# A nanobody on the helical face of a bAvd family protein

The nanobody covered a patch formed by two helices of the target and the loop leading into one of them, a surface that mixed acidic side chains with a few exposed nonpolar ones. The target was the diversity-generating retroelement protein bAvd family protein from Bacteroidota, possibly a single domain of it. Nothing here was measured: the structures were models, and each effect on binding was a computed judgement, drawn from how a structure prediction model rated the interface. Residues are numbered sequentially along each chain as shown.

Target sequence: MDFRNLYAYQKSFELAMEIFELSKIFPKEEKYSLTDQVRRSSRSVCGNIAEAYRKRIYPNHFISKLTDSDAENSETNVWLEFALKCDYISKDSYDALLLKNIEIGKLINYMVSNPQKFGCVVGHSPKTETETEN

Starting nanobody sequence: QVQLVETGGGLVQAGGSLRLSCATSGFPFHLINHGWYRQAPGKERELVASITINGKTNYADSVKGRFTISRDNAKNTISLEMNSLKPDDTAVYYCNILSNSWRGLDNWGQGTQVTVSS

The predicted pose of the binder on its target:
């Protein structure tokens, strides 16, 4: 199983590429500020998911990197709101991107809540333990 | 390389029709609202038609019922079908993106001249 097969990775990669292309219409004054920040945060969502997957044999690291990814996804929302308020994008554009941003957050949270489905083994040994919630 | 390139203008008699086309590139077309603008000699540029990413259209009163804006997401193009043309429609026509303040990018294309003779 490759992290590129994860829905959370695929959707976050798609959004990051859309933001890359969209930010080309932002003013050149934003090149090293808003444009840089929104590109960085949206790409970091992907990077943190890939890192979480590659570290999945360590449950705390898996969860920690996924919550980092969720934080970057939220930060991306903040930058998109600035783009809306600065009139670089329309409300329609912002709303469309917000829906994708929310979907990605849900996919990340699903991974956090279901680590066993992603190859993250949480406290498994011979069946002598009480069941715990994931 | 954000680009919007207008074509389809020309000379036409009053009552005639023209179809303008706008080829776009360098941005995610499906996420961007678009508009057609025009500028007559000695006048300010004005928005004449707009279309949102959801297909909602709006028209200036002076062209309502005569002009139809459309978008083709597969070709990344915006079109303006102009019918029942009047001499007052004579202008350079431009396409651009449409922000919340109904303003386009600062980098306007060359436009396409529409001239309607009486």
């Amino acid at each position: 199983m490759d992290f590129r097969n994860l829905y959370a990775y695929q959707k976050s990669f798609e959004l990051a590429m859309e933001i890359f292309e969209l930010s080309k219409i932002f003013p050149k004054e934003e090149k090293y500020s808003l444009t840089d920040q929104v590109r960085r945060s949206s790409r970091s969502v992907c990077g943190n998911i890939a890192e979480a997957y590659r570290k999945r044999i360590y449950p705390n690291h898996f969860i920690s990197k996924l919550t980092d990814s969720d934080a970057e996804n939220s930060e991306t929302n903040v930058w998109l709101e600035f783009a809306l308020k600065c009139d670089y994008i329309s409300k329609d554009s912002y709303d469309a991107l917000l829906l994708k941003n929310i979907e990605i957050g849900k996919l990340i949270n699903y991974m956090v809540s279901n680590p066993q489905k992603f190859g993250c083994v949480v406290g498994h040994s011979p069946k002598t333990e009480t069941e715990t919630e994931n | 390389q954000v680009q919007l390139v207008e074509t389809g203008g020309g000379l036409v008699q009053a009552g005639g029709s023209l179809r303008l086309s706008c080829a776009t590139s360098g941005f995610p077309f499906h996420l961007i609202n678009h508009g057609w603008y025009r500028q007559a000699p000695g006048k300010e540029r004005e928005l004449v038609a707009s279309i949102t990413i959801n297909g909602k259209t709006n028209y200036a009163d002076s062209v309502k019922g005569r002009f139809t804006i459309s978008r083709d997401n597969a070709k990344n193009t915006i079109s303006l079908e102009m019918n029942s043309l009047k001499p007052d429609d004579t202008a350079v026509y431009y396409c651009n993106i449409l922000s919340n303040s109904w303003r386009g990018l600062d980098n306007w294309g060359q436009g396409t001249q529409v001239t309607v003779s009486s």

## The starting interface

In the starting model, the nanobody's CDR1 lay along the target helix containing E18, E21, L22 and I25. F27 packed against I25, P28 against E21 and L22, and L31 against E18, while H30 hydrogen-bonded to E18. N33 in CDR1 and I53 in CDR2 met D92 on the second helix. CDR3 reached the target's loop, where S99, N100 and S101 all hydrogen-bonded to D87. Each variant below carried its substitutions on the parent sequence, meaning the best design reached by that point.

## CDR3 and the D87 loop

The first variant carried L98A, in CDR3. The predicted change in binding was a decrease, and the parent sequence was kept. L98 had made only slight contact with the target's S90, and A98 could not be placed with confidence. The loss of nonpolar bulk may have left this part of the loop less well defined.

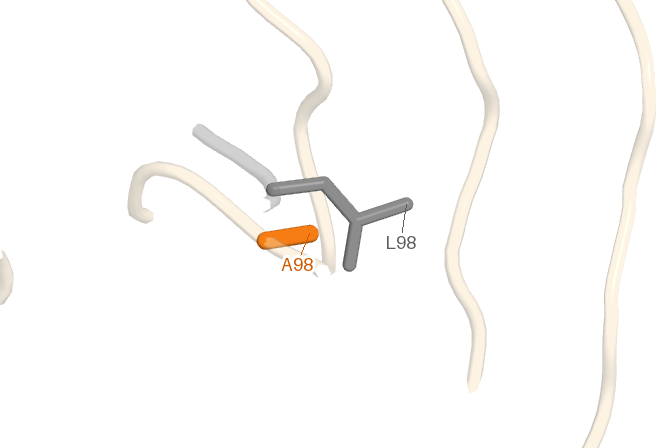
L98A in close-up, with the old side chain in gray, the new one in orange and target residues in blue; no target residue is close enough to be drawn. Each close-up shows one of several predicted models, with close polar atoms joined by dashes; the text counts only contacts that most of the models share.

The next variant combined N54D in CDR2 with S99N in CDR3. Scoring suggested unchanged binding to the target, so neither substitution was carried forward. N54 had grazed the target's D92, whereas D54 held no steady contact. S99 had hydrogen-bonded to D87 and packed against it; N99 still packed there, with its side chain now hydrogen-bonded to the D87 backbone. That retained polar contact may help explain the steady prediction, although the pair did not separate the two effects.

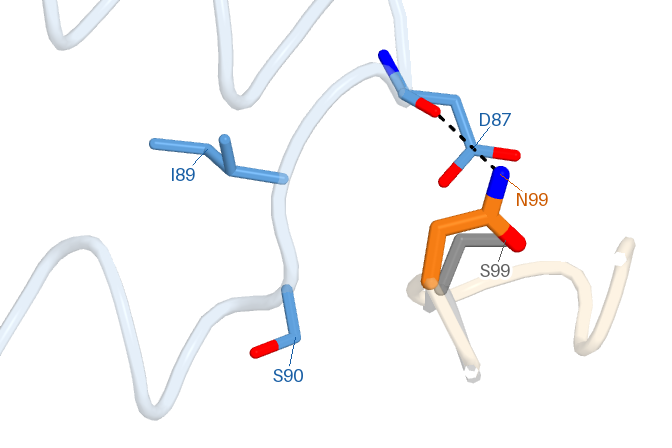
S99N in close-up, with the target's D87, I89 and S90.

S99T changed the same CDR3 position alone. This variant was predicted to bind the target more tightly than the parent sequence, and T99 was carried forward. Like S99, T99 hydrogen-bonded to D87 and packed against it, so the listed contacts did not distinguish the two. Threonine keeps serine's hydroxyl and adds a methyl group, which may have filled the contact slightly better.

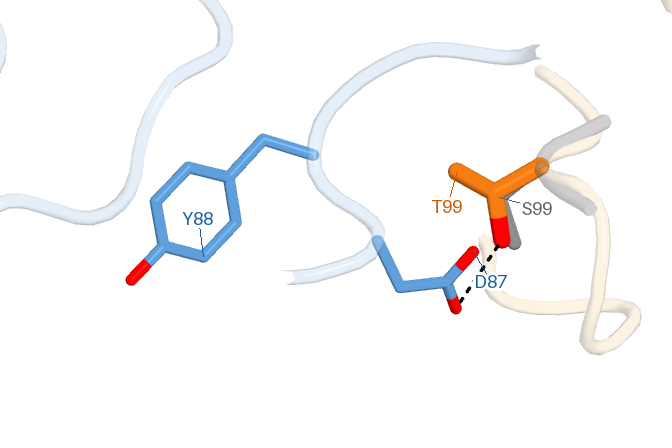
S99T in close-up, with the target's D87 and Y88.

## CDR1 along the first helix

G26H placed an imidazole at the start of CDR1. The variant's engagement with the target likely remained steady, and G26 was retained. Both G26 and H26 made only marginal contact with the target's E21 and K24. Elsewhere, the nanobody's V2 gained packing on I25 and L31 gained packing on L97, but these additions brought no predicted benefit. The new side chain probably mattered little because it was hardly engaged.

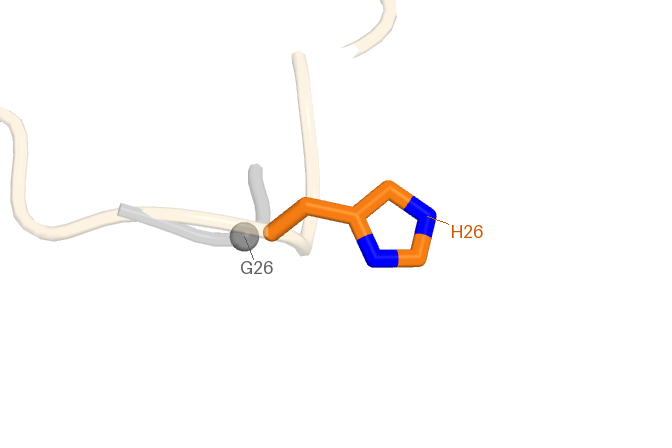
G26H in close-up; no target residue is close enough to be drawn.

L31E in CDR1 was combined with T52I in CDR2. With both in place, the nanobody was predicted to grip the target far worse, and the parent sequence stood. L31 had packed against E18 while its backbone hydrogen-bonded to S93; T52 had made slight contact with D92. Neither replacement could be placed confidently. Putting a negative charge where leucine had met the acidic E18 is a plausible cause, but the contribution of T52I remained unresolved.

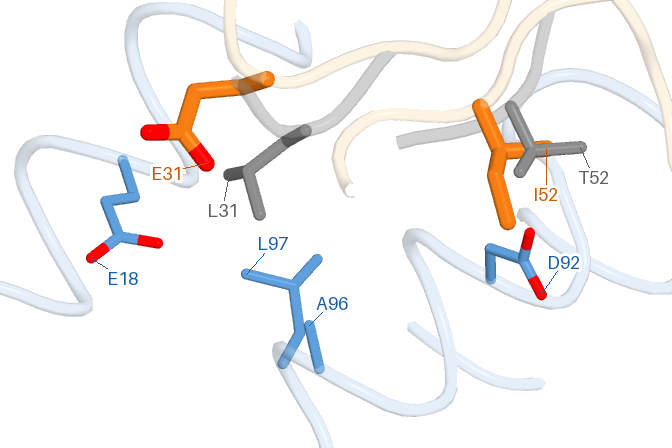
L31E + T52I in close-up, with the target's E18, D92, A96 and L97.

## CDR3 beside I25

I97V and L105F together altered two nonpolar CDR3 residues near the target's I25. The interaction between the target and this variant was predicted to suffer, and neither substitution was kept. I97 had lightly touched I25, while V97 made no steady contact; F105 packed on I25 as L105 had. L31 also gained packing on L97. The shorter valine may have reached I25 less well, but the combined result could not be assigned to either position.

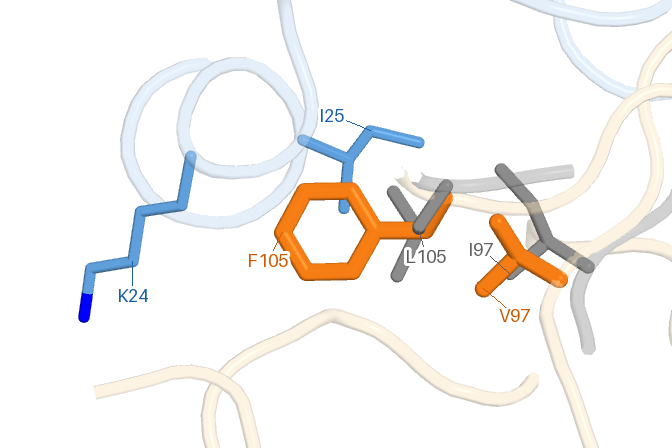
I97V + L105F in close-up, with the target's K24 and I25.

L105P replaced one of those residues alone. The predicted change in binding was none, and L105 stayed in the parent sequence. L105 had packed on I25, a contact that P105 did not steadily replace. The contacts alone do not explain why this loss carried no predicted cost; other nonpolar residues around I25 may have compensated.

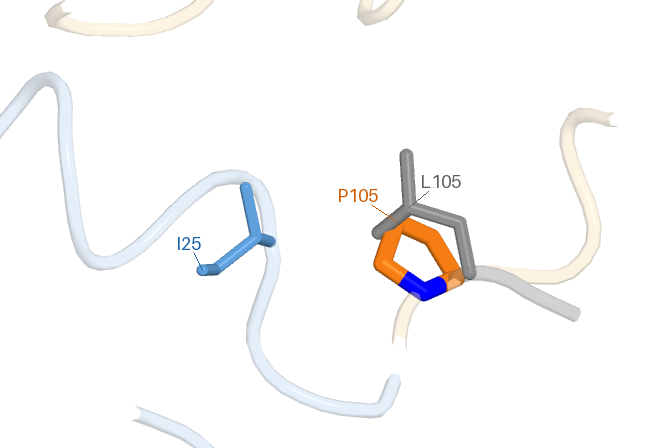
L105P in close-up, with the target's I25.

T99Y returned to the CDR3 position facing D87. Scoring suggested far poorer binding to the target, and T99 was retained. T99 had both hydrogen-bonded to D87 and packed against it, whereas Y99 had no confidently modelled position. The much larger aromatic side chain was probably too bulky for a site where a small hydroxyl-bearing residue had fitted.

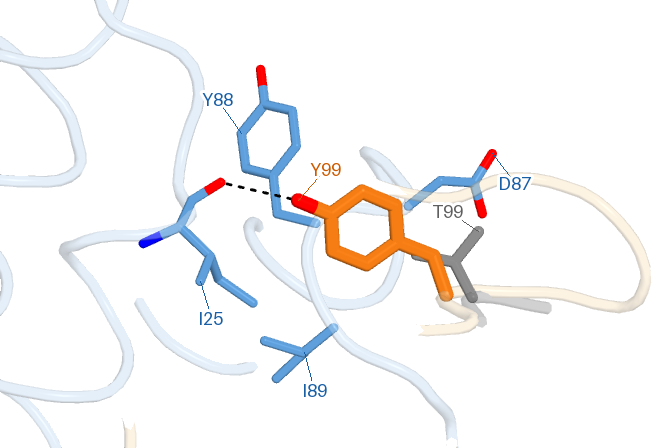
T99Y in close-up, with the target's I25, D87, Y88 and I89.

## CDR2, CDR1 and the second helix

I53L exchanged one branched nonpolar residue for another in CDR2. The variant was predicted to bind the target more tightly than the parent sequence, and L53 was carried forward. Both side chains packed against D92, so the contact list gave no clear reason for the gain. The two are equal in size but differ in shape, and leucine may simply have settled better there.

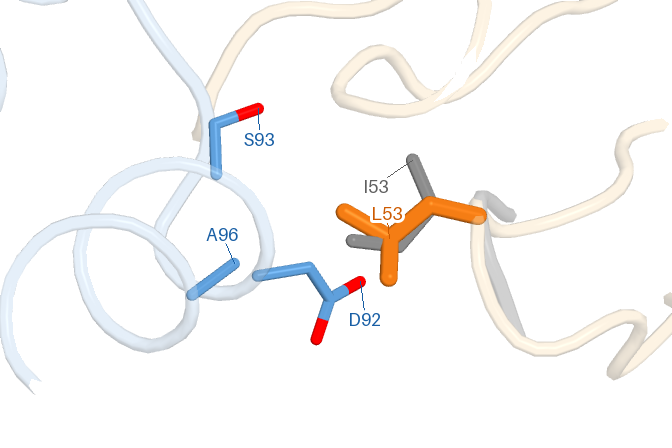
I53L in close-up, with the target's D92, S93 and A96.

N33E introduced a negative charge in CDR1. The variant's engagement with the target likely faded, and N33 was retained. N33 had hydrogen-bonded to S90 and D92 and packed against D92. E33 packed against both residues but formed neither hydrogen bond, and its charge lay close to the like charge of D92. Repulsion between the two acids probably contributed to the poorer prediction.

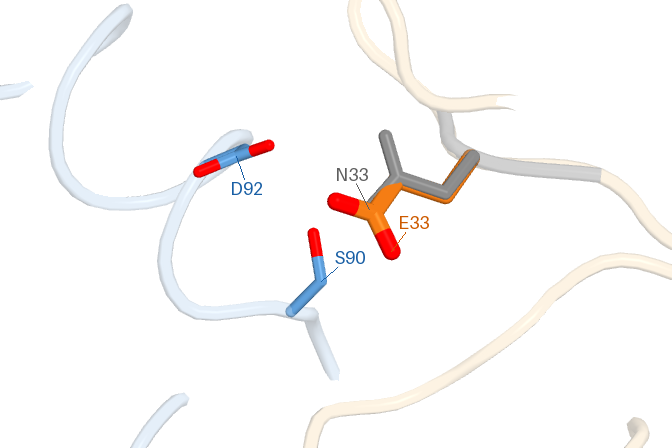
N33E in close-up, with the target's S90 and D92.

P28M affected the part of CDR1 lying on the first helix. With it, the nanobody was predicted to grip the target worse, and P28 was kept. P28 had packed against E21 and L22; M28 packed against E18 and E21 instead, while the neighbouring I32 gained packing on L22. Exchanging a nonpolar partner for an acidic one may have suited methionine poorly.

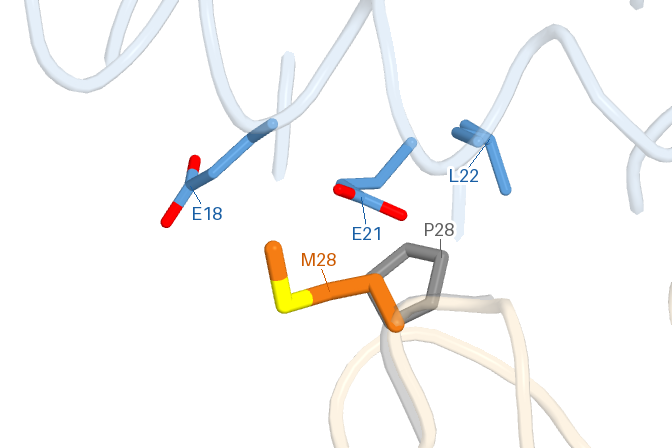
P28M in close-up, with the target's E18, E21 and L22.

N33R in CDR1 was combined with L98I in CDR3. The interaction between the target and this variant was predicted to benefit, and both substitutions were carried forward. N33 had hydrogen-bonded to S90 and D92; R33 packed against S90 and formed a salt bridge with D92. I98 touched S90 as lightly as L98 had. T52 now packed against D92, the L53 backbone hydrogen-bonded to it, and I97 packed on I25. Opposite charges at R33 and D92 offer a likely reason, though the separate effects were not tested.

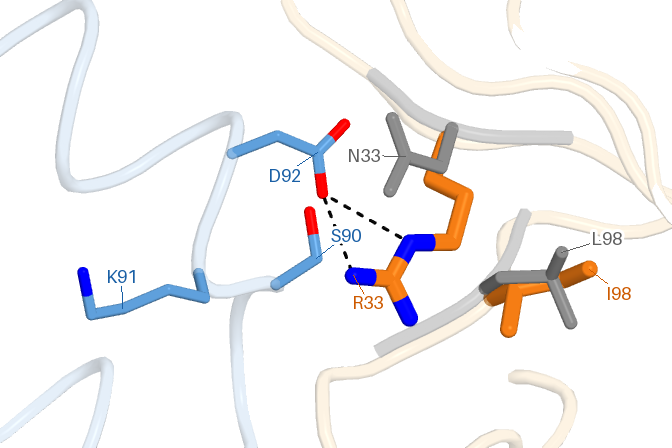
N33R + L98I in close-up, with the target's S90, K91 and D92.

## The I25 contact and the loop backbone

F27D in CDR1 was paired with N100R in CDR3. The predicted change in binding was a large decrease, and the parent sequence was kept. F27 had packed on I25, but D27 made no steady contact. N100 had packed against L84, S90 and K91, with its side chain hydrogen-bonded to the K91 backbone. R100 kept the backbone hydrogen bonds to D87 and I89 but lost that side-chain bond, packed against L84 and D87, and sat near the like-charged K85. R103 also lost its hydrogen bond to the D87 backbone. Both new charges appear unfavorable, but their shares of the loss could not be separated.

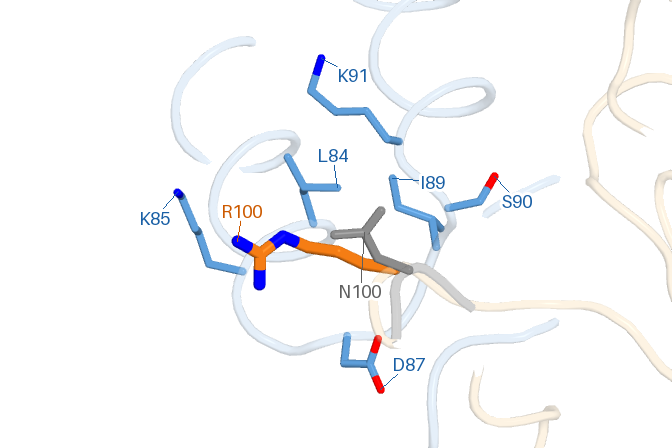
N100R in close-up, with the target's L84, K85, D87, I89, S90 and K91.

I32Y enlarged a CDR1 side chain between the two helices. Scoring suggested far poorer binding to the target, and I32 was retained. I32 had only skimmed L22, I25 and S93. Y32 packed against L22 and I25 and hydrogen-bonded to the L22 backbone, yet the modelled pose shifted. F27 and I97 lost their packing on I25, and N100 lost its backbone hydrogen bond with I89. The bulk of tyrosine probably disturbed more than its new contacts repaid.

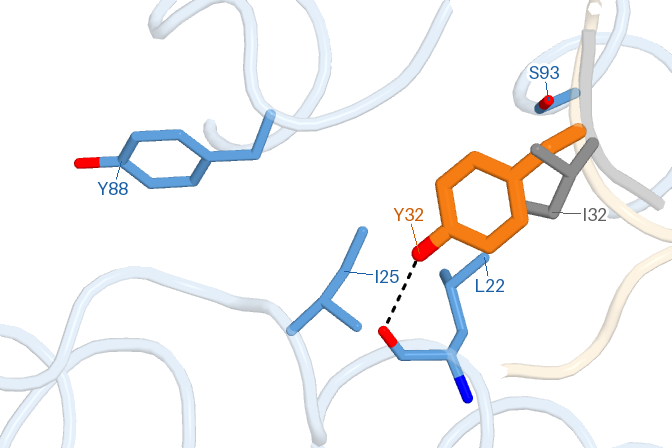
I32Y in close-up, with the target's L22, I25, Y88 and S93.

I32V reduced the same side chain. This variant was predicted to bind the target more tightly than the parent sequence, and V32 was carried forward. V32 made the same slight contacts with L22, I25 and S93 as I32, so the contacts did not account for the gain. A slightly smaller nonpolar residue may have fitted the space more comfortably.

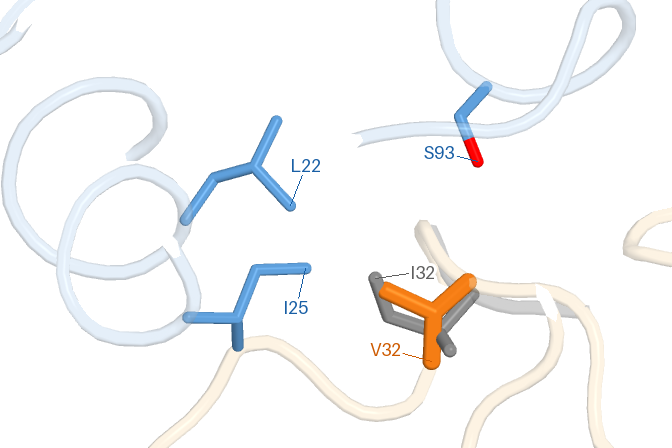
I32V in close-up, with the target's L22, I25 and S93.

## The assembled interface

The best design therefore carried I32V + N33R + I53L + L98I + S99T, and its predicted binding was far better than that of the starting nanobody.

Best nanobody sequence: QVQLVETGGGLVQAGGSLRLSCATSGFPFHLVRHGWYRQAPGKERELVASITLNGKTNYADSVKGRFTISRDNAKNTISLEMNSLKPDDTAVYYCNIITNSWRGLDNWGQGTQVTVSS

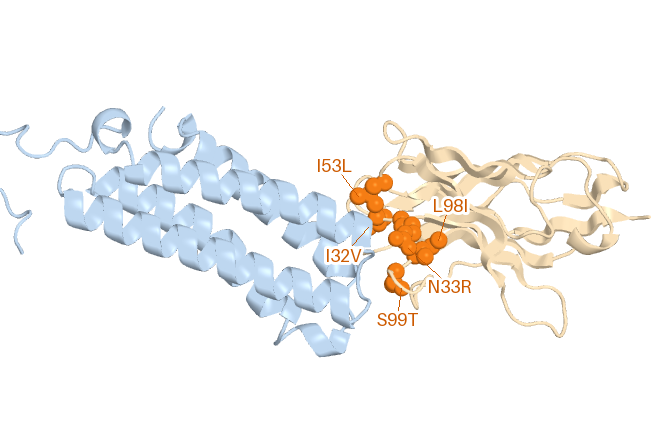
The whole complex, with the target in pale blue, the nanobody in pale orange and the side chains that differ from the start shown as orange spheres.

## What this target wants from a binder

The predictions favored a binder that answered the target's two acidic anchors, D87 and D92, while keeping nonpolar cover over I25. At D87, position 99 favored a small side chain with a hydroxyl: threonine surpassed serine, and tyrosine was strongly disfavored. S101 and R103 completed this contact, R103 through a salt bridge. Near D92, position 33 disfavored glutamate and appeared to favor arginine, although arginine was tested only alongside L98I. Leucine was preferred to isoleucine at position 53.

Around I25, the modelled cover came from V2, F27, I97 and L105. L105 seemed dispensable on its own, and the harm seen with F27D could not be separated from that of N100R. Position 32 favored compact nonpolar residues, with valine ahead of isoleucine and tyrosine strongly disfavored. Proline was preferred to methionine at position 28, and leucine to alanine at position 98, where isoleucine was accepted as part of a pair. The predictions also advised caution with an acidic residue at position 31, near E18, and with a positive charge at position 100, near K85, though each was tested only in combination. Overall, they favored complementary charge at the acidic anchors and modest side chains where the two surfaces met closely.